# Shaping a minibinder against an SRPBCC family protein

The target is a protein of the SRPBCC family. The site of interest runs along one of its helices and across the neighbouring loops and strands.

Target sequence: MSTFDVRRTADAPPETVFGVFTDHRKYAALVTVIRSSVLEREGDPAPNGVGAVRRLHMPGVTVREQVTSYERPGRYSYRLVSGLPLRHFTATVTFTAVQHQRTEVVYSVTVEPKLSVLGPVVSKVAKKAISDFTDAAVARAETLTASTAAQDRPPGSG

Starting minibinder, 80 residues: GPKENRPEDPRRFNSLALALFDLDARDGEHAAAGRDITETYPTLVEFALLIAAYIDDNGNDPEVNRRIDARKAQLERLLA

Computed backbone of the complex, before any changes:
């Protein structure tokens, strides 16, 4: 059983960052390994809350993840249901306001592969994949925040 | 900048990550079926360690990359 954190700061408010991290329909635009996603089971609150099952289609594999906590805009958690050869995978992501329009993201993962000799490598691979996803999601949230600020400016103000 | 500072190709990392999981699962299926894994298991361990080295070097070591490709091809043949 290995545990790691990925920590990033986003120039976006927590509501925007939470929305990007929890909107599985857009994951294919964030990382190329996810070709598409389907909401296999709707959660509470609908659609993406607790109990939601997200089916993620990747080359040669279909991964299912289930949301286990959903506390907008500060926290959500999910677990792996199927698709990867892991005995255990859970994640909790927190979004803490640290200044106006800035959020600290902490993506905490616990992972155990079925074959323990590969455990440290699987953890390293997982950390890299989650770091890449987090970087993409933070960048998306920052883009959305900047676009909203531009839309709010009066026409002809420049 | 120098070639050593190029960003990693994210498509290659993703491909290698998925291959590691798939080959690990197939090796486990062979073992559970009672098939001989004497050659495949050590090769799978080496493949995993090469991927760890790939991550550490941001994919910039040509020798690590060649060995990754060779071990992946070997595993795909043996676990076919």
């Amino acid at each position: 059983m290995s545990t790691f954190d990925v920590r990033r700061t986003a120039d976006a408010p927590p509501e925007t960052v939470f929305g990007v991290f929890t909107d599985h329909r857009k994951y294919a635009a964030l990382v190329t390994v996810i070709r598409s996603s389907v909401l296999e089971r709707e959660g509470d609150p609908a659609p993406n809350g607790v109990g939601a099952v997200r089916r993620l289609h990747m080359p040669g594999v279909t991964v299912r993840e289930q949301v286990t906590s959903y506390e907008r805009p500060g926290r959500y958690s999910y677990r792996l249901v199927s698709g990867l050869p892991l005995r255990h995978f859970t994640a909790t992501v927190t979004f803490t306001a640290v200044q106006h329009q800035r959020t600290e993201v902490v993506y905490s993962v616990t992972v155990e592969p079925k074959l323990s000799v590969l455990g440290p490598v699987v953890s390293k691979v997982a950390k890299k994949a989650i770091s890449d996803f987090t970087d993409a999601a933070v960048a998306r949230a920052e883009t959305l925040t900047a676009s909203t600020a531009a839309q709010d400016r009066p026409p002809g103000s420049g | 900048g120098p070639k050593e500072n190029r960003p990693e190709d994210p498509r290659r990392f993703n491909s290698l990550a998925l291959a590691l999981f798939d080959l690990d699962a197939r090796d486990g299926e062979h073992a559970a079926a009672g098939r001989d894994i004497t050659e495949t298991y050590p090769t799978l361990v080496e493949f995993a360690l090469l991927i760890a080295a790939y991550i550490d070097d941001n994919g910039n070591d040509p020798e690590v990359n060649r060995r990754i490709d060779a071990r992946k091809a070997q595993l795909e043949r043996l676990l076919a």

Every verdict on binding here, like every structure, comes from prediction rather than measurement. Each trial swaps one or two binder residues in the parent, meaning the best design so far, and is judged against it. The residues they touch always belong to the target.

## The two helices at the interface

Binder Phe21, on helix 1, rests against target Leu84, Pro85 and Val122, while Asp56, on helix 2, forms a salt bridge with Lys124. Does Phe21Arg with Asp56Glu help, hurt or do nothing? It hurts predicted binding badly, and no reliable pose emerges. Placing a charge among nonpolar residues is the likelier cause, though the swaps are not separated.

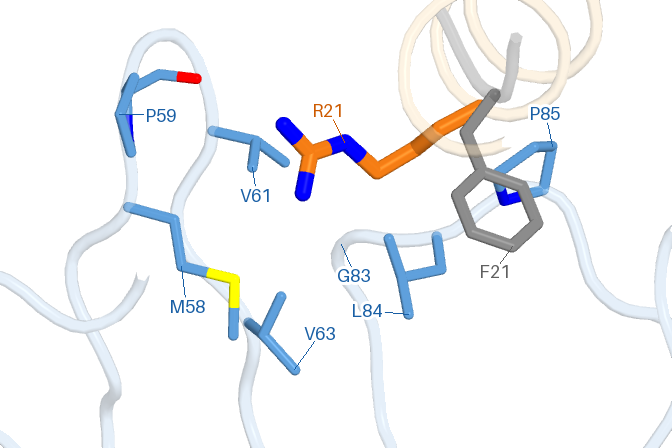
Phe21Arg is overlaid on the parent's pose near target Met58, Leu84 and Pro85, with the old side chain gray, the new one orange and target residues blue. Each close-up shows one of several predicted models, with close polar atoms joined by dashes; the text counts only contacts that most of the models share.

Binder Leu18 touches target Val33 and Pro59. What happens to binding strength when Leu18Phe joins Phe21Arg, which again replaces the ring beside Leu84 and Pro85? It is predicted to fall sharply, leaving the binder's placement uncertain. The recurring arginine is the suspect, so we learn little about Phe18.

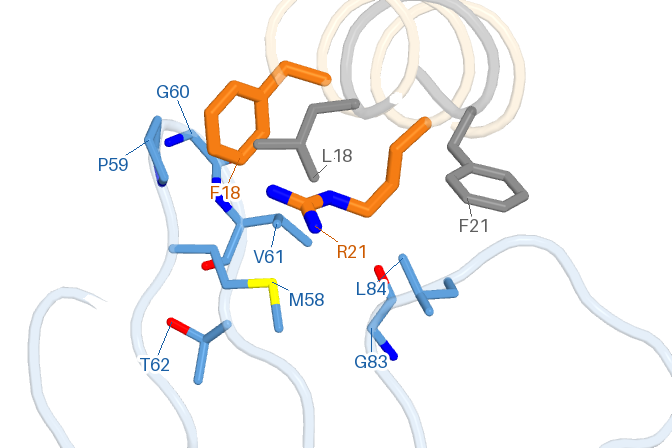
Phe21Arg and Leu18Phe are overlaid on the parent's pose near target Met58, Pro59 and Leu84.

Is binding worse or better with Asp56Trp alone, replacing the partner of target Lys124? Far worse in the prediction, with no dependable pose. Tryptophan cannot form a salt bridge, and its bulk may add to the cost.

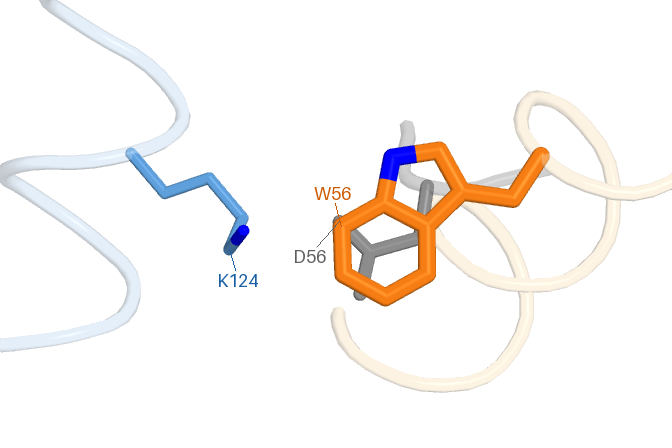
Asp56Trp is overlaid on the parent's pose beside target Lys124.

Binder Leu20 grazes target Val121 and Val125, and binder Ala48 sits against Val121. How would you rate Leu20Gln with Ala48Leu? The pair hurts modelled binding greatly, and no clear complex results. Glutamine may be too polar beside the valines, or leucine too large for the alanine's space.

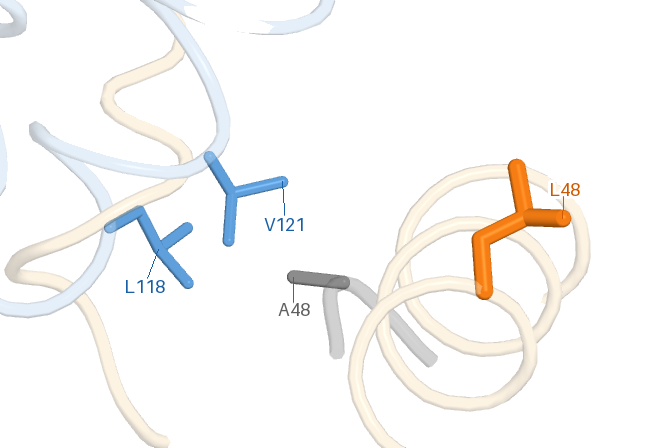
Ala48Leu is overlaid on the parent's pose near target Leu118 and Val121.

Pro2Ser alters a binder loop residue with no lasting target contact, and Ala48Gly removes the methyl group facing Val121. What is their effect on binding strength? It is predicted to stay about the same, so the parent is kept. Ser2 finds no steady partner and Gly48 only brushes Val121, suggesting that the methyl contributes little.

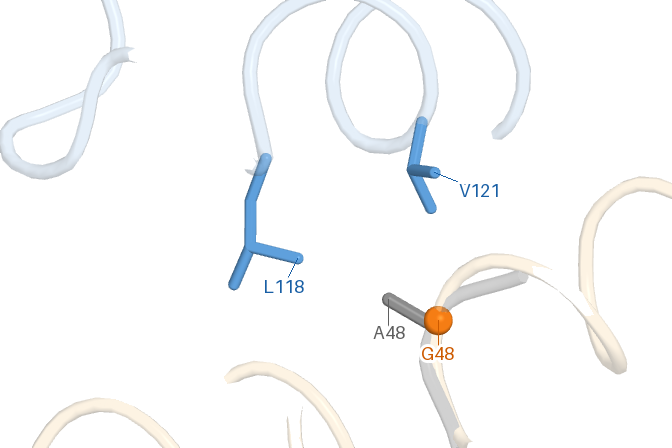
Ala48Gly is shown with target Leu118 and Val121.

## Helix 1 and its surroundings

Binder Glu8, in the loop before helix 1, has no steady partner, and Asp24 lies against target Leu115 and Leu118. Is binding worse or better with Glu8Met and Asp24Phe? Far better by prediction, and this variant becomes the parent. Phe24 keeps both leucines and adds target Pro85, Pro113 and Lys114. Met8 meets Lys128, which binder Ile55 no longer touches. An aromatic ring probably suits that largely nonpolar patch better than a carboxylate, which is costly to strip of water, but either swap could contribute.

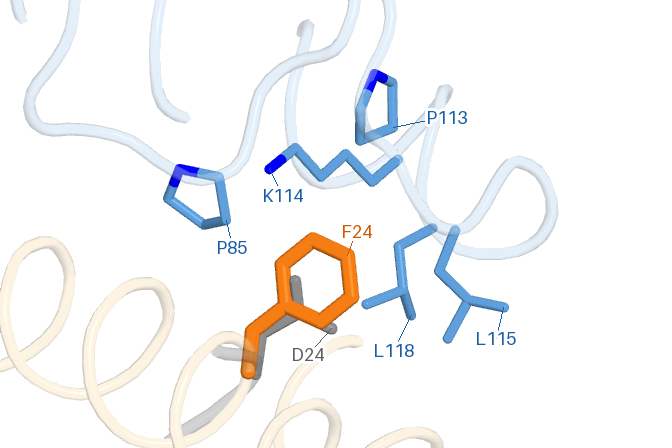
Asp24Phe is shown with target Pro85, Pro113, Lys114, Leu115 and Leu118.

Binder Asn14 contacts target Val33, and Phe21 still meets Leu84, Pro85 and Val122. Is Asn14Phe with Phe21Ala helpful, harmful or neutral? Very harmful to computed binding, with no trustworthy pose. Alanine probably leaves the ring's space unfilled, although the added bulk at position 14 could also interfere.

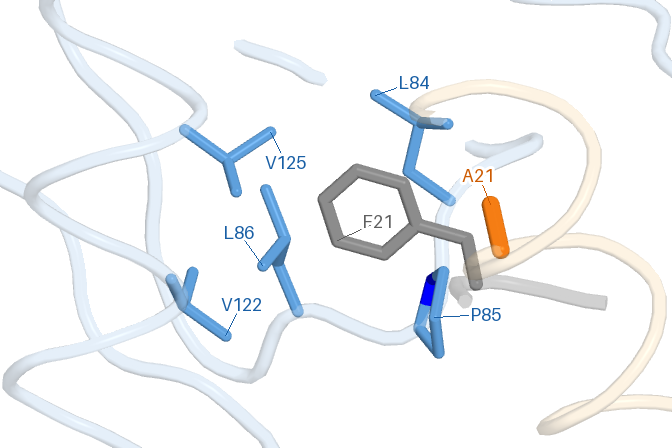
Phe21Ala is shown with target Leu84, Pro85 and Val122.

Binder Phe13 lies along the target helix at Val125, Lys128 and Ala129. What does Phe13Asp do to binding strength? Predicted strength drops steeply, and the binder cannot be placed with confidence. Despite the nearby lysine, this spot seems to need nonpolar coverage, and target Asp132 may repel the new charge.

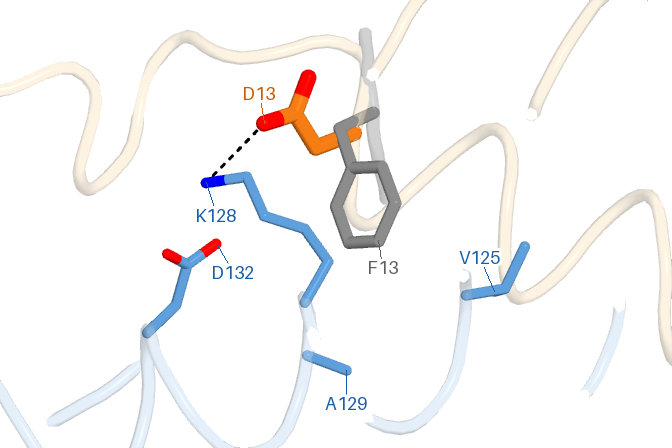
Phe13Asp is shown with target Val125, Lys128, Ala129 and Asp132.

Phe13Ala takes that same ring off the target helix, and Leu18Val shortens the side chain touching Val33 and Pro59. Worse or better? Binding is expected to be far worse, and the pose is unresolved. Neither swap adds charge, so lost packing at one or both positions is the likely reason.

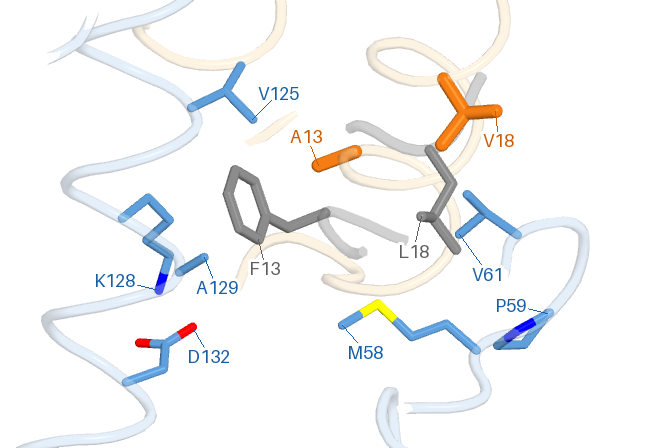
Leu18Val and Phe13Ala are shown with target Met58, Pro59, Val125 and Ala129.

Phe21Asn puts an amide where the binder meets Leu84, Pro85 and Val122, while Phe24Tyr adds a hydroxyl to the ring beside Leu115 and Leu118. Do they help or hurt? They hurt predicted binding severely, giving no convincing complex. The loss of Phe21 could again explain it, which leaves tyrosine's own effect unknown.

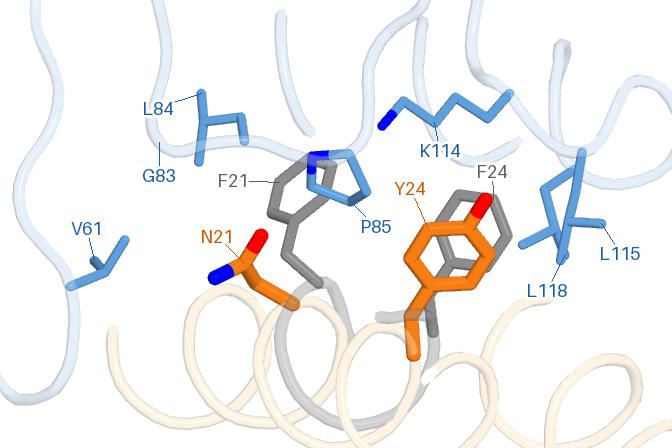
Phe24Tyr and Phe21Asn are shown with target Leu84, Pro85, Leu115 and Leu118.

Leu18Ile moves the branch point of the side chain facing target Val33 and Pro59. How does binding strength respond? It decreases in the prediction. Ile18 touches the same residues, so the contacts do not explain the loss. Branching nearer the backbone may suit the helix or the local fit less well.

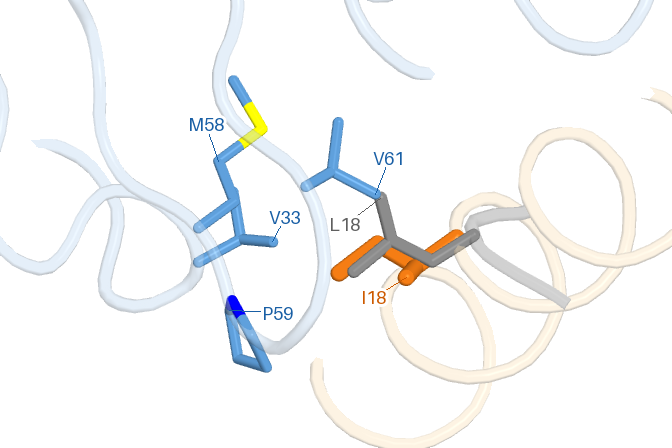
Leu18Ile is shown with target Val33, Met58, Pro59 and Val61.

## Along the target helix and the adjoining loop

Consider Leu20Arg, where the binder skims Val121 and Val125, together with Asp56Ser, at the salt bridge to Lys124. Is binding worse or better? Far worse as modelled, with no reliable placement. A charge arrives beside the valines while an ion pair is removed, and either might be responsible.

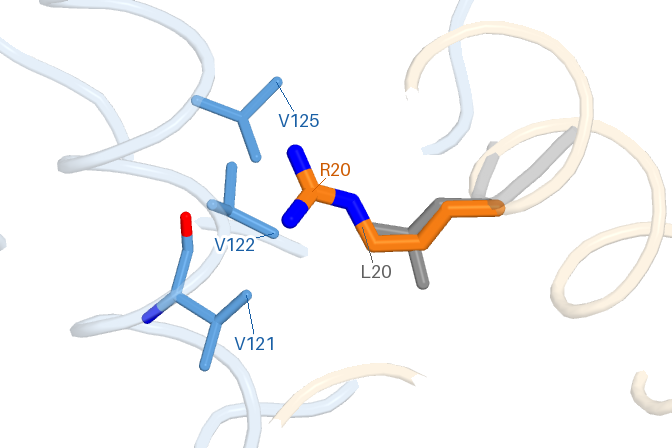
Leu20Arg is overlaid on the parent's pose near target Val121, Val122 and Val125.

Binder Phe13 covers target Val125, Lys128 and Ala129, whereas Val45, on helix 2, just reaches Val117 and Leu118. How would you rate Phe13Ile with Val45Ser? They do great harm to predicted binding, and the pose is uncertain. Isoleucine may be a poor substitute for a broad, flat ring, but the polar serine could share the blame.

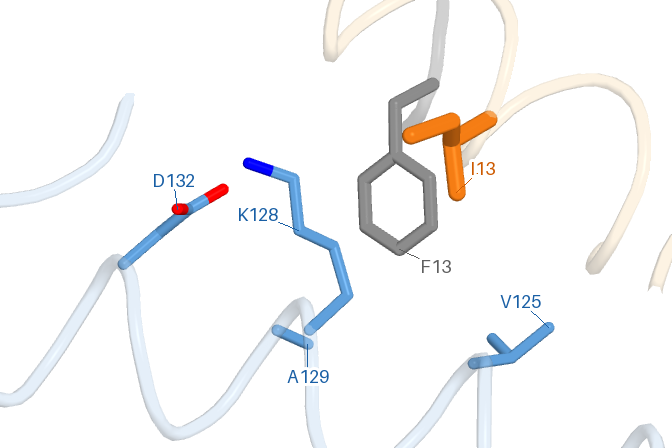
Phe13Ile is shown with target Val125, Lys128, Ala129 and Asp132.

Binder Phe24 spans target Pro85, Pro113, Lys114, Leu115 and Leu118, and its neighbour Ala25 touches Pro85. What is the impact of Phe24Leu with Ala25Val? Computed binding strength is roughly unaffected, and the parent stays. Leu24 retains only Pro85 and Leu118, and Val25 keeps Pro85. Meanwhile binder Phe21 gains target Val125 and binder Ala48 gains Leu118, which may offset the missing ring.

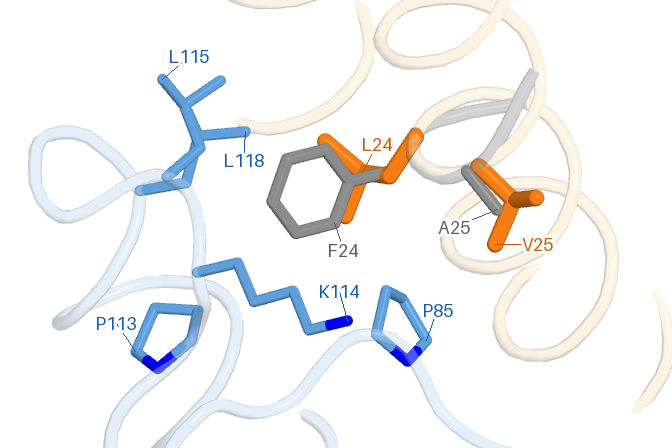
Phe24Leu and Ala25Val are shown with target Pro85, Leu115 and Leu118.

In this parent, binder Ala52 faces target Val121 and Lys124. Is binding worse or better with Ala52Leu? The prediction is far worse. Leu52 keeps both partners, while binder Phe24 loses Lys114. That modest change hardly explains so large a drop, but the longer side chain may stop the helices from seating closely.

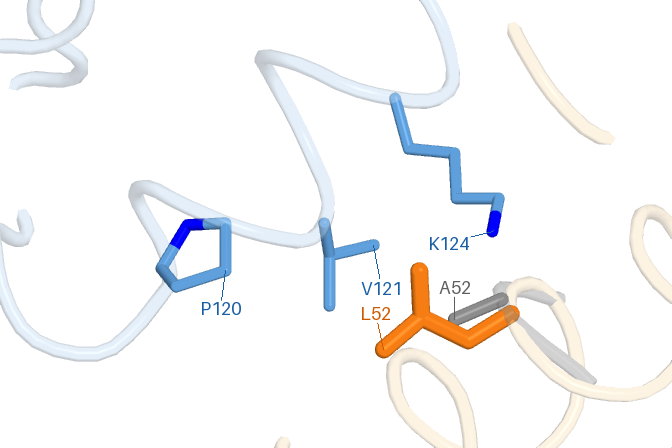
Ala52Leu is shown with target Pro120, Val121 and Lys124.

Binder Leu20 makes only glancing contact with Val121 and Val125. Does Leu20Lys alone help, hurt or do nothing? It hurts expected binding greatly, and no dependable pose remains. As with glutamine and arginine here, a polar group may sit poorly beside the valines, or the leucine may support the binder's own fold.

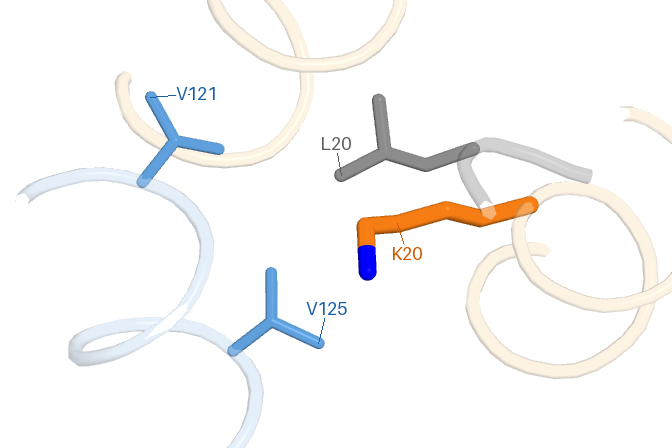
Leu20Lys is shown with target Val121 and Val125.

Binder Ile55 leans on target Lys124 and Val125. What does Ile55Lys do to binding strength? It decreases sharply in the model, and the binder's position becomes unclear. The swap probably sacrifices nonpolar packing while bringing positive charge close to target Lys124 and Lys128.

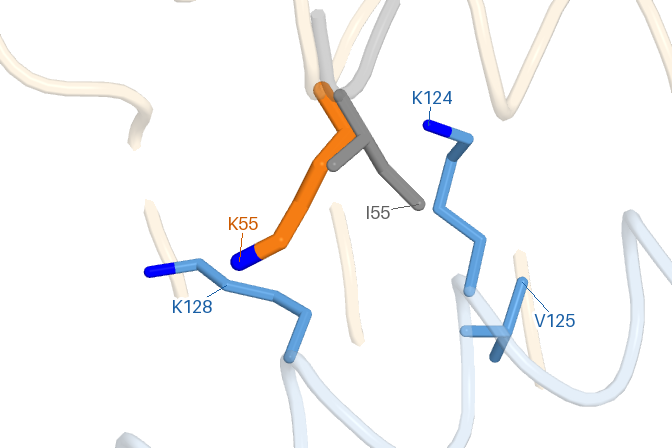
Ile55Lys is overlaid on the parent's pose near target Lys124, Val125 and Lys128.

Binder Asp27, a helical turn beyond Phe24, has no consistent target contact. Is binding worse or better with Asp27Phe? Better by prediction, and this variant becomes the parent. Phe27 lightly touches target Leu115, and binder Leu18 picks up target Met58. These small additions may not be the whole explanation, since removing a charge near the nonpolar patch could also help.

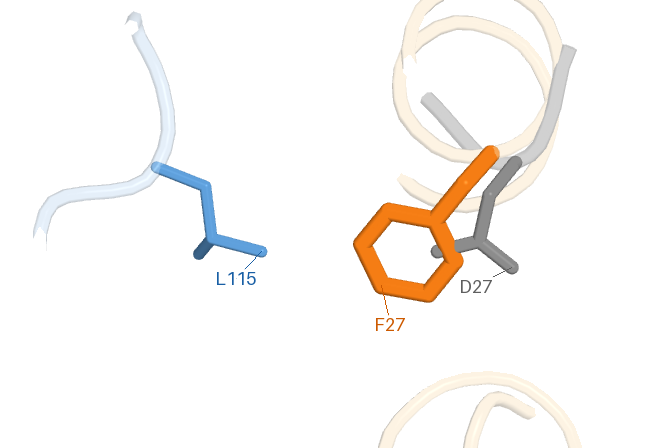
Asp27Phe is shown beside target Leu115.

Binder Pro10, early in helix 1, has no regular partner, and Ala48 rests on target Val121. Is Pro10Ser with Ala48Ser helpful, harmful or neutral? About neutral for predicted binding, so neither is carried forward. Ser10 makes no steady contact and Ser48 still meets Val121, suggesting that small size matters more than polarity at position 48.

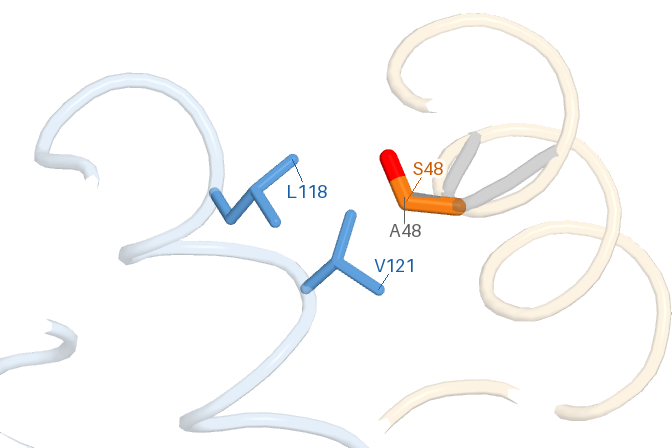
Ala48Ser is shown with target Leu118 and Val121.

## The whole interface

The best design overall carries Glu8Met, Asp24Phe and Asp27Phe. Its predicted binding is far better than that of the start, and its interface is modelled with confidence.

Final sequence: GPKENRPMDPRRFNSLALALFDLFARFGEHAAAGRDITETYPTLVEFALLIAAYIDDNGNDPEVNRRIDARKAQLERLLA

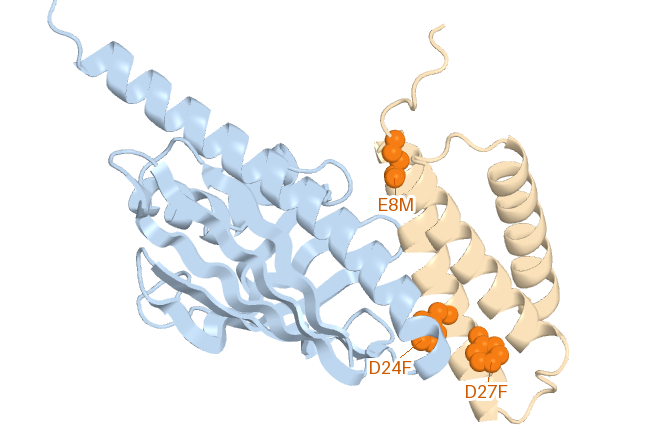
The final complex is shown with the target pale blue, the binder pale orange and the side chains that differ from the start as orange spheres.

So what does this target want from a binder? The predictions favor a broad nonpolar face on helix 1, with Phe13 over target Val125 and Ala129, Phe21 against Leu84, Pro85 and Val122, and leucine rather than isoleucine at position 18, beside Val33 and Pro59. They also favor hydrophobic side chains toward target Leu115 and Leu118: Phe27, and Phe24, whose gain is shared with Met8. Leu24 does about as well when paired with Val25.

On helix 2, the predictions favor small residues opposite target Val121: alanine, glycine or serine at 48, and alanine at 52. Binder Ile55 supplies nonpolar packing, and Asp56 pairs with target Lys124. Binder Tyr41 and Leu44 also make contact, but no trial tests them.

The predictions argue against bulk at binder positions 52 and 56, lysine at 20 or 55, and aspartate at 13. Enlarging position 48 or giving up the ring at 21 also looks costly, although that evidence comes only from paired swaps.